Student: The target is the flagellin biosynthesis protein FlgD from Flavobacteriaceae: MRLKTLILGLFCFTLFSFVKNDSAETTFKCLIQITNYSGEGAYVVVSLINPQGEYEKTLLVQGDDEEWYPDLTGWWEQQKVKNENIDGIAGATVGAGGRGIGSFKIAQDKLDSGYKLRFETAVEDQKYYQDDLMIPLDQASLNGKFAGKGYIRYVRLMASN

The starting design is a 78-residue minibinder: QESEEERLRRENRIYREALEAFEKEYEAQMRRNRAAVRAEYPDASEAELEEYARQEQDKWADGFFLELFRKIDEKERQ

How does it sit?

Tutor: All structures and outcomes here are computed predictions, untested by experiment. Two binder helices lie across the target's strands. The binder's L19, F65, L66 and F69 cover target I101, L31 and M158, while its acidic residues pair with target K29, R99, R153 and R156.

Student: How would binding shift with R to D at position 54? The binder's arginine rests against target R153.

Tutor: It would probably strengthen. D54 still touches R153 and hydrogen-bonds to target N36, and binder E51 gains a salt bridge to R153. Relief of repulsion between positive charges is the likely reason. This mutant becomes the incumbent, the design that further edits build on.

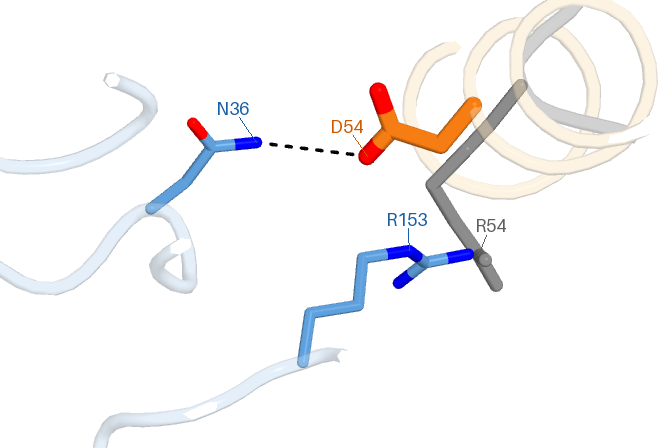
R to D at position 54 beside target N36 and R153, with the old side chain gray, the new one orange and the target's residues blue. Dashes in these pictures mark polar contacts in a single prediction; the discussion ignores those that don't recur across predictions.

Student: How does binding shift, if at all, with Y to E at position 15 and L to I at position 68? The tyrosine contacts target K29, I101, G102 and S103; the leucine grazes target L31 and I101.

Tutor: It is predicted to shift downward. E15 keeps only a hydrogen bond to S103, and I68 has no lasting contact. A charge may sit poorly beside nonpolar I101, but either edit could be responsible.

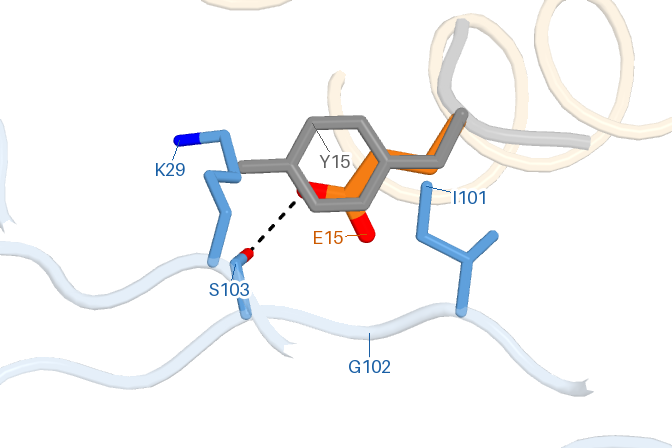
Y to E at position 15, with target K29, I101, G102 and S103.

Student: Is R to W at position 7 expected to keep, gain or lose binding? That arginine lies against target K105.

Tutor: It is likely to lose a great deal. W7 finds no stable partner. Removing a like-charge pairing seems not to be enough here, and the contacts don't explain so large a loss.

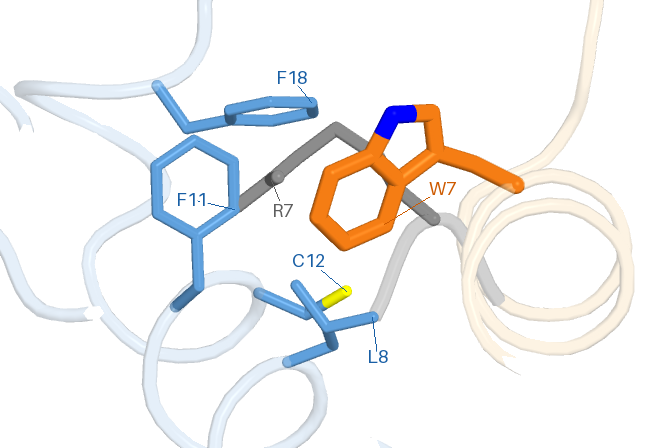
R to W at position 7, with the old binder laid onto the new pose and target L8, F11, C12 and F18 drawn.

Student: Characterise E to A at position 23 with L to G at position 66. The glutamate pairs with target R99; the leucine touches target R156 and M158.

Tutor: Very unfavourable: predicted binding suffers, and the binder cannot be placed reliably. The edits remove a charge partner and a nonpolar contact, and glycine may loosen the helix, but their shares are unknown.

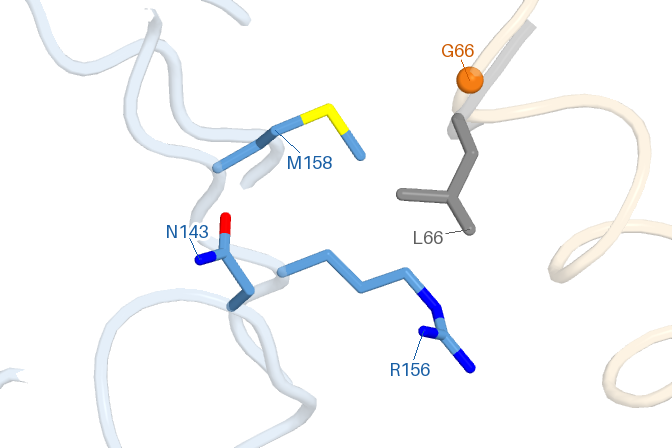
L to G at position 66, with target N143, R156 and M158.

Student: Evaluate D to W at position 58: better, worse or equivalent? The aspartate bridges to target R153 and touches target Y154.

Tutor: A far worse binder, as modelled. W58 lies against target Q33 and R153 and makes a backbone hydrogen bond to Y154. These contacts apparently cannot make up for losing the compact acid.

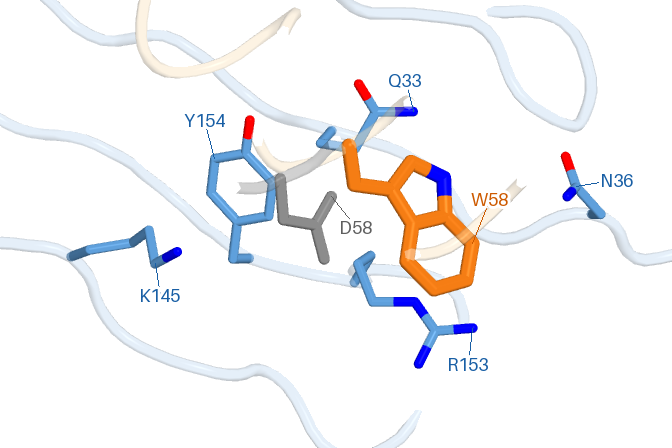
D to W at position 58, with target Q33, N36, K145, R153 and Y154.

Student: What would R to N at position 9 do? The arginine only brushes target D87 and G88.

Tutor: Binding would likely weaken. N9 still brushes G88, while binder Y26 loses its hydrogen bond to target R99. Attraction to D87 may have helped, though the evidence is thin.

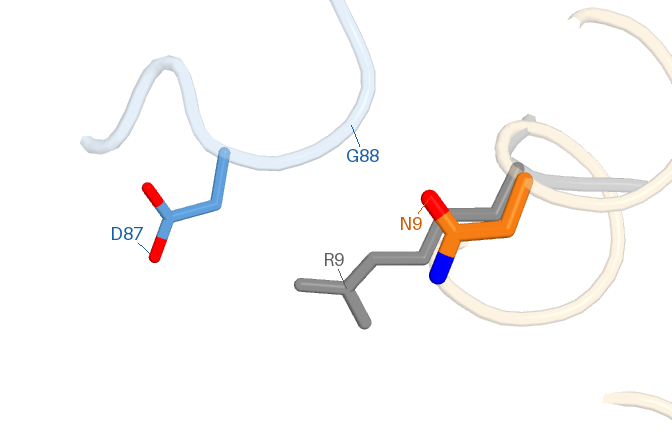
R to N at position 9, with target D87 and G88.

Student: Which way does binding move with Y to H at position 15 and L to N at position 68? The tyrosine spans target K29 and I101 through S103, with the leucine just reaching target L31 and I101.

Tutor: Sharply downward, in the prediction. H15 holds only S103, N68 makes no firm contact, and binder E27 loses its bridge to target R99. Both edits add polarity near a hydrophobic patch, which may be the trouble.

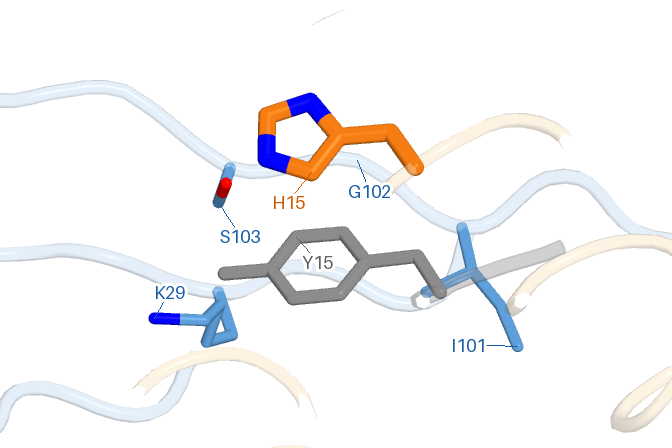
Y to H at position 15, with target K29, I101, G102 and S103.

Student: Should F to L at position 65 with E to I at position 76 keep, gain or lose binding? The ring meets target L31, R99 and Y154; the glutamate skims target K29.

Tutor: It is likely to lose binding. L65 touches target L31 and R156 but gives up R99 and Y154, and I76 has no partner. The smaller side chain, the missing charge or both could matter.

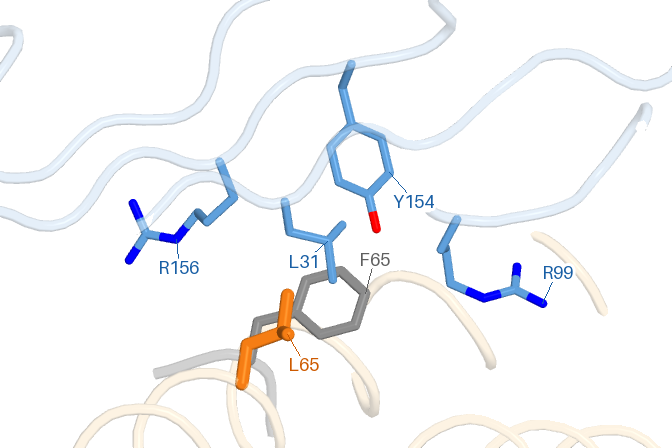
F to L at position 65, with target L31, R99, Y154 and R156.

Student: Characterise D to Q at position 62, where the incumbent's aspartate bridges to target K145.

Tutor: Strongly unfavourable in the prediction, with no dependable bound arrangement. Glutamine can hydrogen-bond but carries no charge, suggesting that this basic part of the target needs an acid.

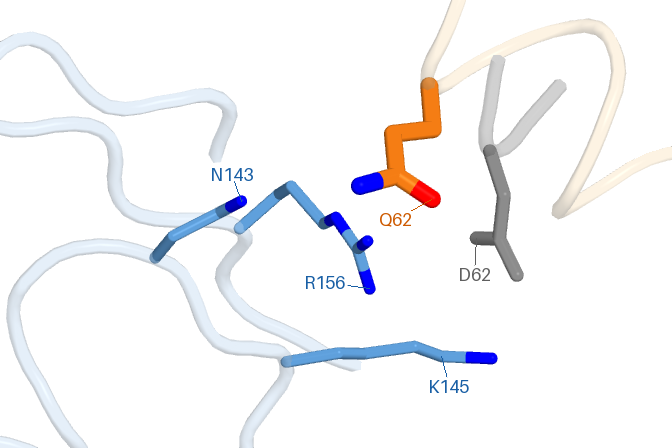
D to Q at position 62, with target N143, K145 and R156.

Student: Is E to Y at position 76 better, worse or equivalent? The glutamate makes only glancing contact with target K29.

Tutor: A much worse binder is predicted, with no trustworthy placement. An acid near K29 may matter more than that light contact suggests, or the ring may not fit.

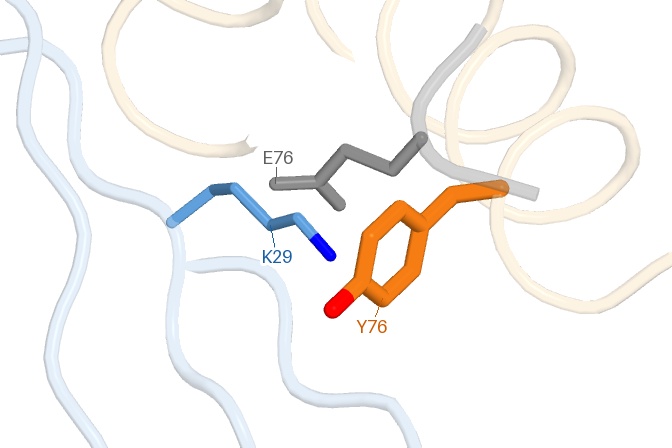
E to Y at position 76, with target K29.

Student: How would binding respond to Y to W at position 26 and D to V at position 58? The tyrosine hydrogen-bonds to target Q33 and R99; the aspartate pairs with target R153.

Tutor: It would likely weaken greatly. W26 still touches R99 and V58 touches target Y154, but those polar links are gone from both positions. That plausibly hurts, though neither edit is isolated.

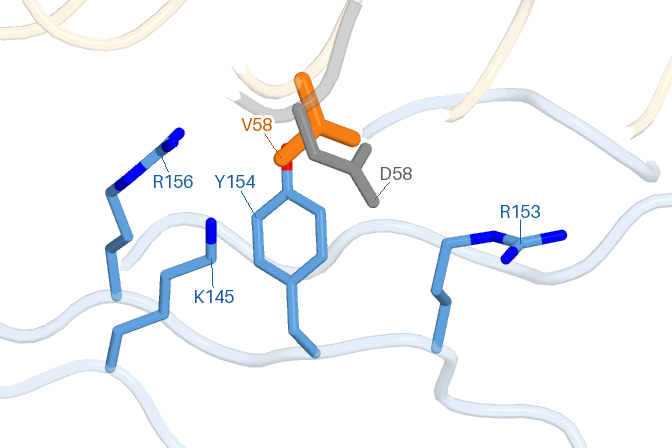
D to V at position 58, with target K145, R153, Y154 and R156.

Student: Does binding shift with D to E at position 58 and A to Y at position 61? The aspartate bridges to target R153, and both residues reach target Y154, the alanine only faintly.

Tutor: It is computed to shift far downward. E58 bridges to target K145 and R153, and Y61 meets target L31 and Y154. However, binder Y26, E27 and E51 lose polar links, so the added bulk may unsettle the wider fit.

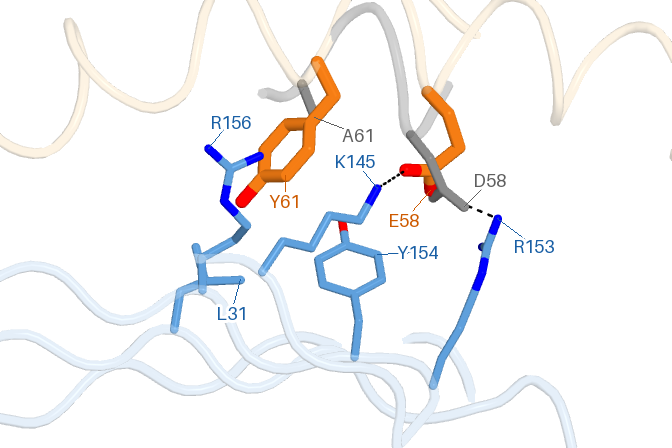
D to E at position 58 and A to Y at position 61, with target L31, K145, R153, Y154 and R156.

Student: What is expected of D to N at position 54? The aspartate hydrogen-bonds to target N36 and touches target R153.

Tutor: It is likely to keep binding about level. N54 stays against R153 without the hydrogen bond. This suggests that removing arginine matters more than adding an acid. The incumbent keeps D54.

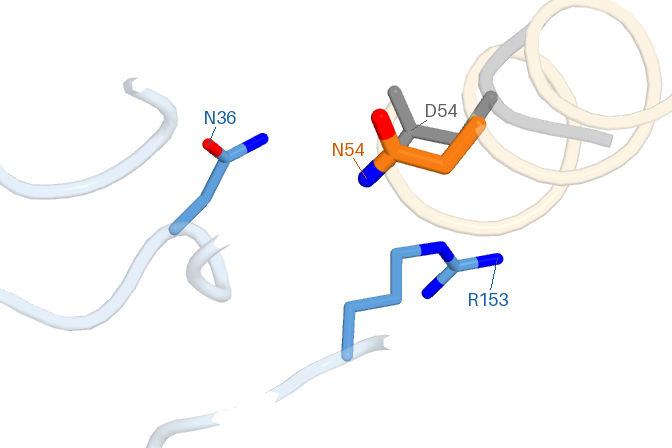
D to N at position 54, with target N36 and R153.

Student: Characterise R to V at position 70, which has no lasting target contact.

Tutor: Unfavourable: modelled binding suffers. V70 makes no contact either, and binder L8 slips off target I89. Valine's poor fit in helices might contribute; the contacts explain little.

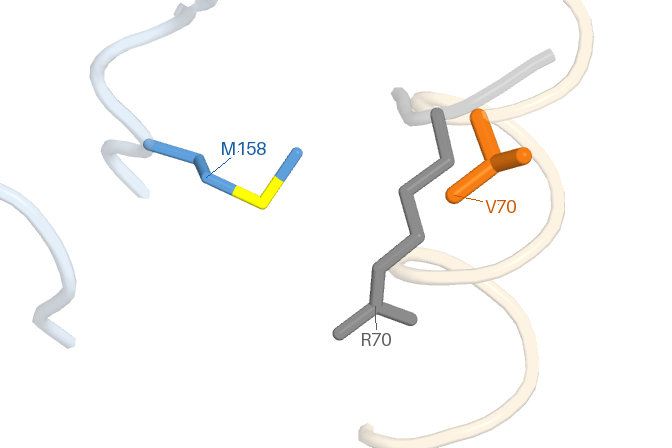
R to V at position 70, with target M158.

Student: Evaluate F to S at position 22 with M to R at position 30. Neither holds the target consistently in the incumbent.

Tutor: A better binder, by prediction. S22 has no partner and R30 just reaches target N36, so the contacts neither explain the gain nor single out an edit. Both edits join the incumbent.

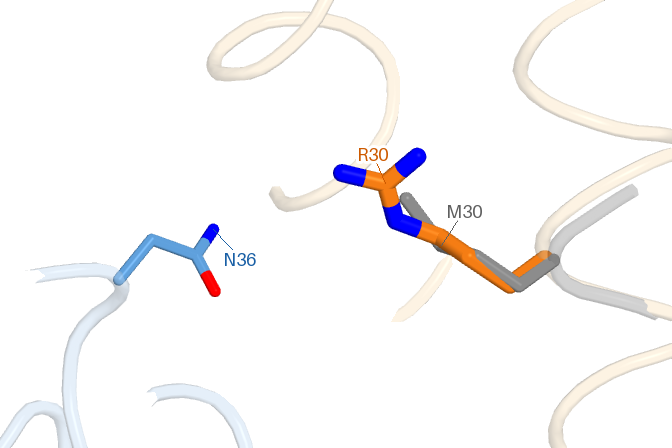
M to R at position 30, with target N36.

Student: How would binding shift with Y to A at position 15? The ring still lies across target K29, I101, G102 and S103.

Tutor: It would probably strengthen. A15 touches just I101, while binder I72 and E76 now engage K29 and binder E11 bridges to target K105. A small, nonpolar residue may let these neighbours settle closer. This mutant becomes the incumbent.

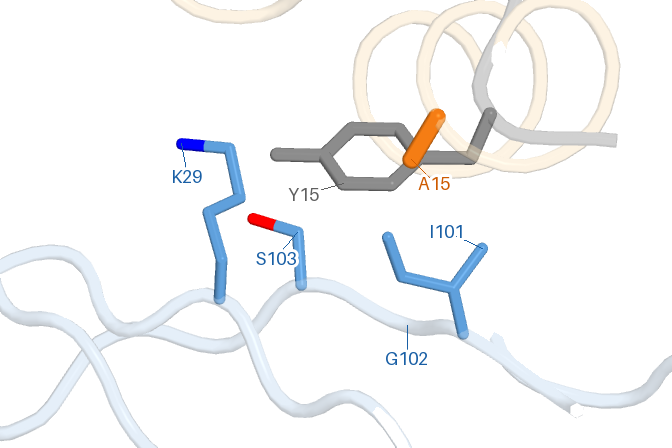
Y to A at position 15, with target K29, I101, G102 and S103.

Student: Is there any shift with E to G at position 5? The glutamate grazes target N85.

Tutor: Predicted binding hardly shifts. G5 loses that contact, which presumably contributes little. The incumbent keeps E5.

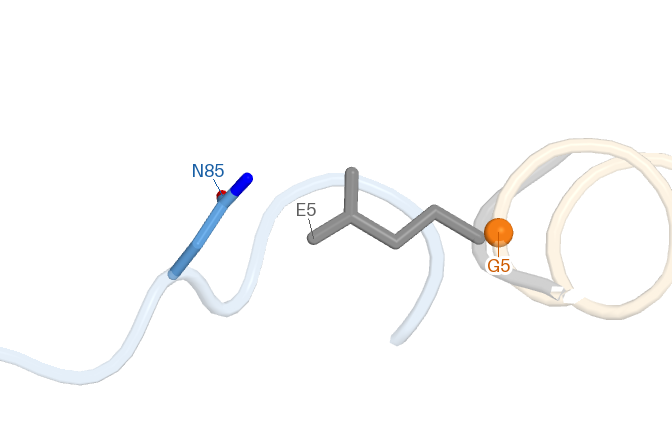
E to G at position 5, with target N85.

Student: Would L to F at position 19 with F to R at position 69 keep, gain or lose binding? The leucine covers target R99 through I101; the phenylalanine contacts target K29, L31, I101, R156 and M158.

Tutor: It is likely to lose heavily. F19 meets L31, R99 and I101. R69 hydrogen-bonds to target N143 and the backbone of target A159, but retains only M158 of its old partners. Charge on a hydrophobic patch is a plausible cause, though F19 may contribute.

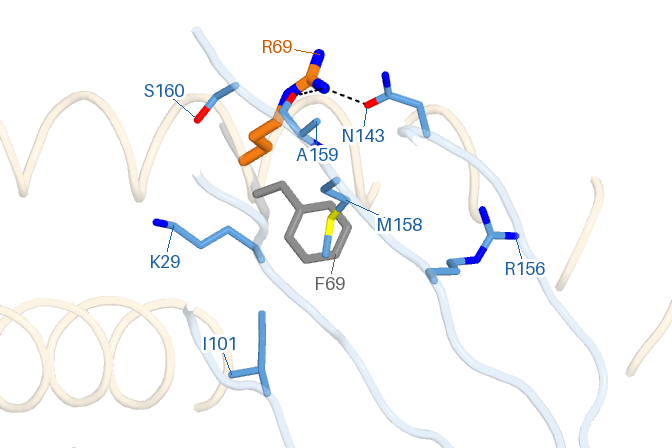
F to R at position 69, with target K29, I101, N143, R156, M158, A159 and S160.

Student: Characterise E to D at position 76, where the glutamate now bridges to target K29.

Tutor: Neutral: predicted binding is essentially unaltered. D76 keeps the bridge, so charge seems to matter more than length. The incumbent retains E76.

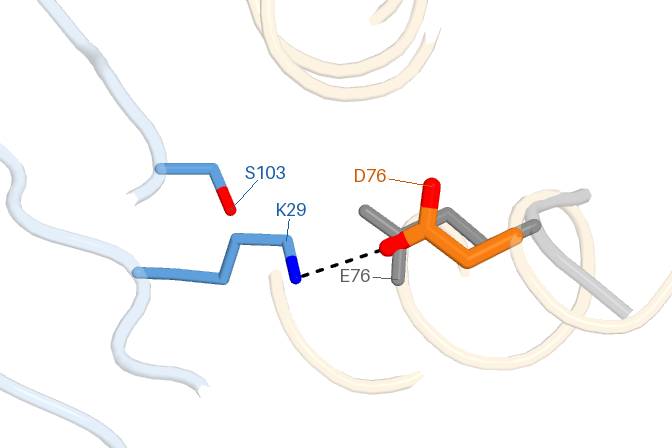
E to D at position 76, with target K29 and S103.

Student: Which design ranks best overall?

Tutor: The one with Y to A at position 15, F to S at position 22, M to R at position 30 and R to D at position 54. It is predicted to bind far better than the start, with a confidently modelled interface: QESEEERLRRENRIAREALEASEKEYEAQRRRNRAAVRAEYPDASEAELEEYADQEQDKWADGFFLELFRKIDEKERQ

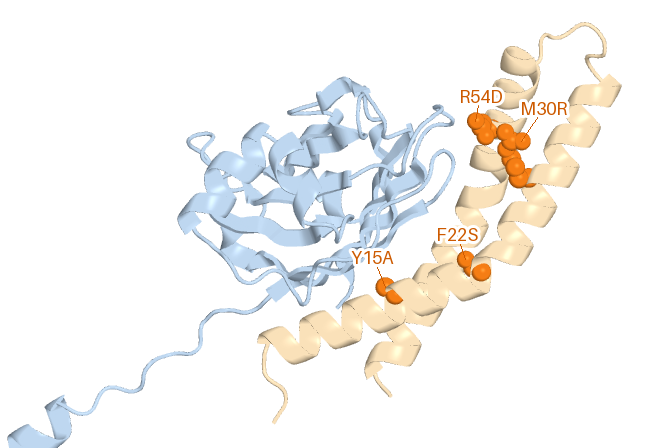
The whole final complex, with the target pale blue, the binder pale orange and the side chains that differ from the start as orange spheres.

Student: What does this target want from a binder?

Tutor: The predictions favor a hydrophobic centre ringed by acids. Binder L19, F65, L66 and F69 cover target L31, I101 and M158, with a small alanine at 15 and binder Y26 hydrogen-bonding to target Q33. Around them, binder E23 and E27 pair with target R99, E51 and D58 with target R153, D62 with target K145 and R156, D73 and E76 with target K29, and E11 with target K105.

They argue against arginine at 54, bulk at 58 or 76, and removing the charge at 62. Paired edits also caution, less conclusively, against glycine at 66 and polar replacements at 15 or 69. Binder arginines 7, 9 and 70 seem worth keeping despite their sparse contacts.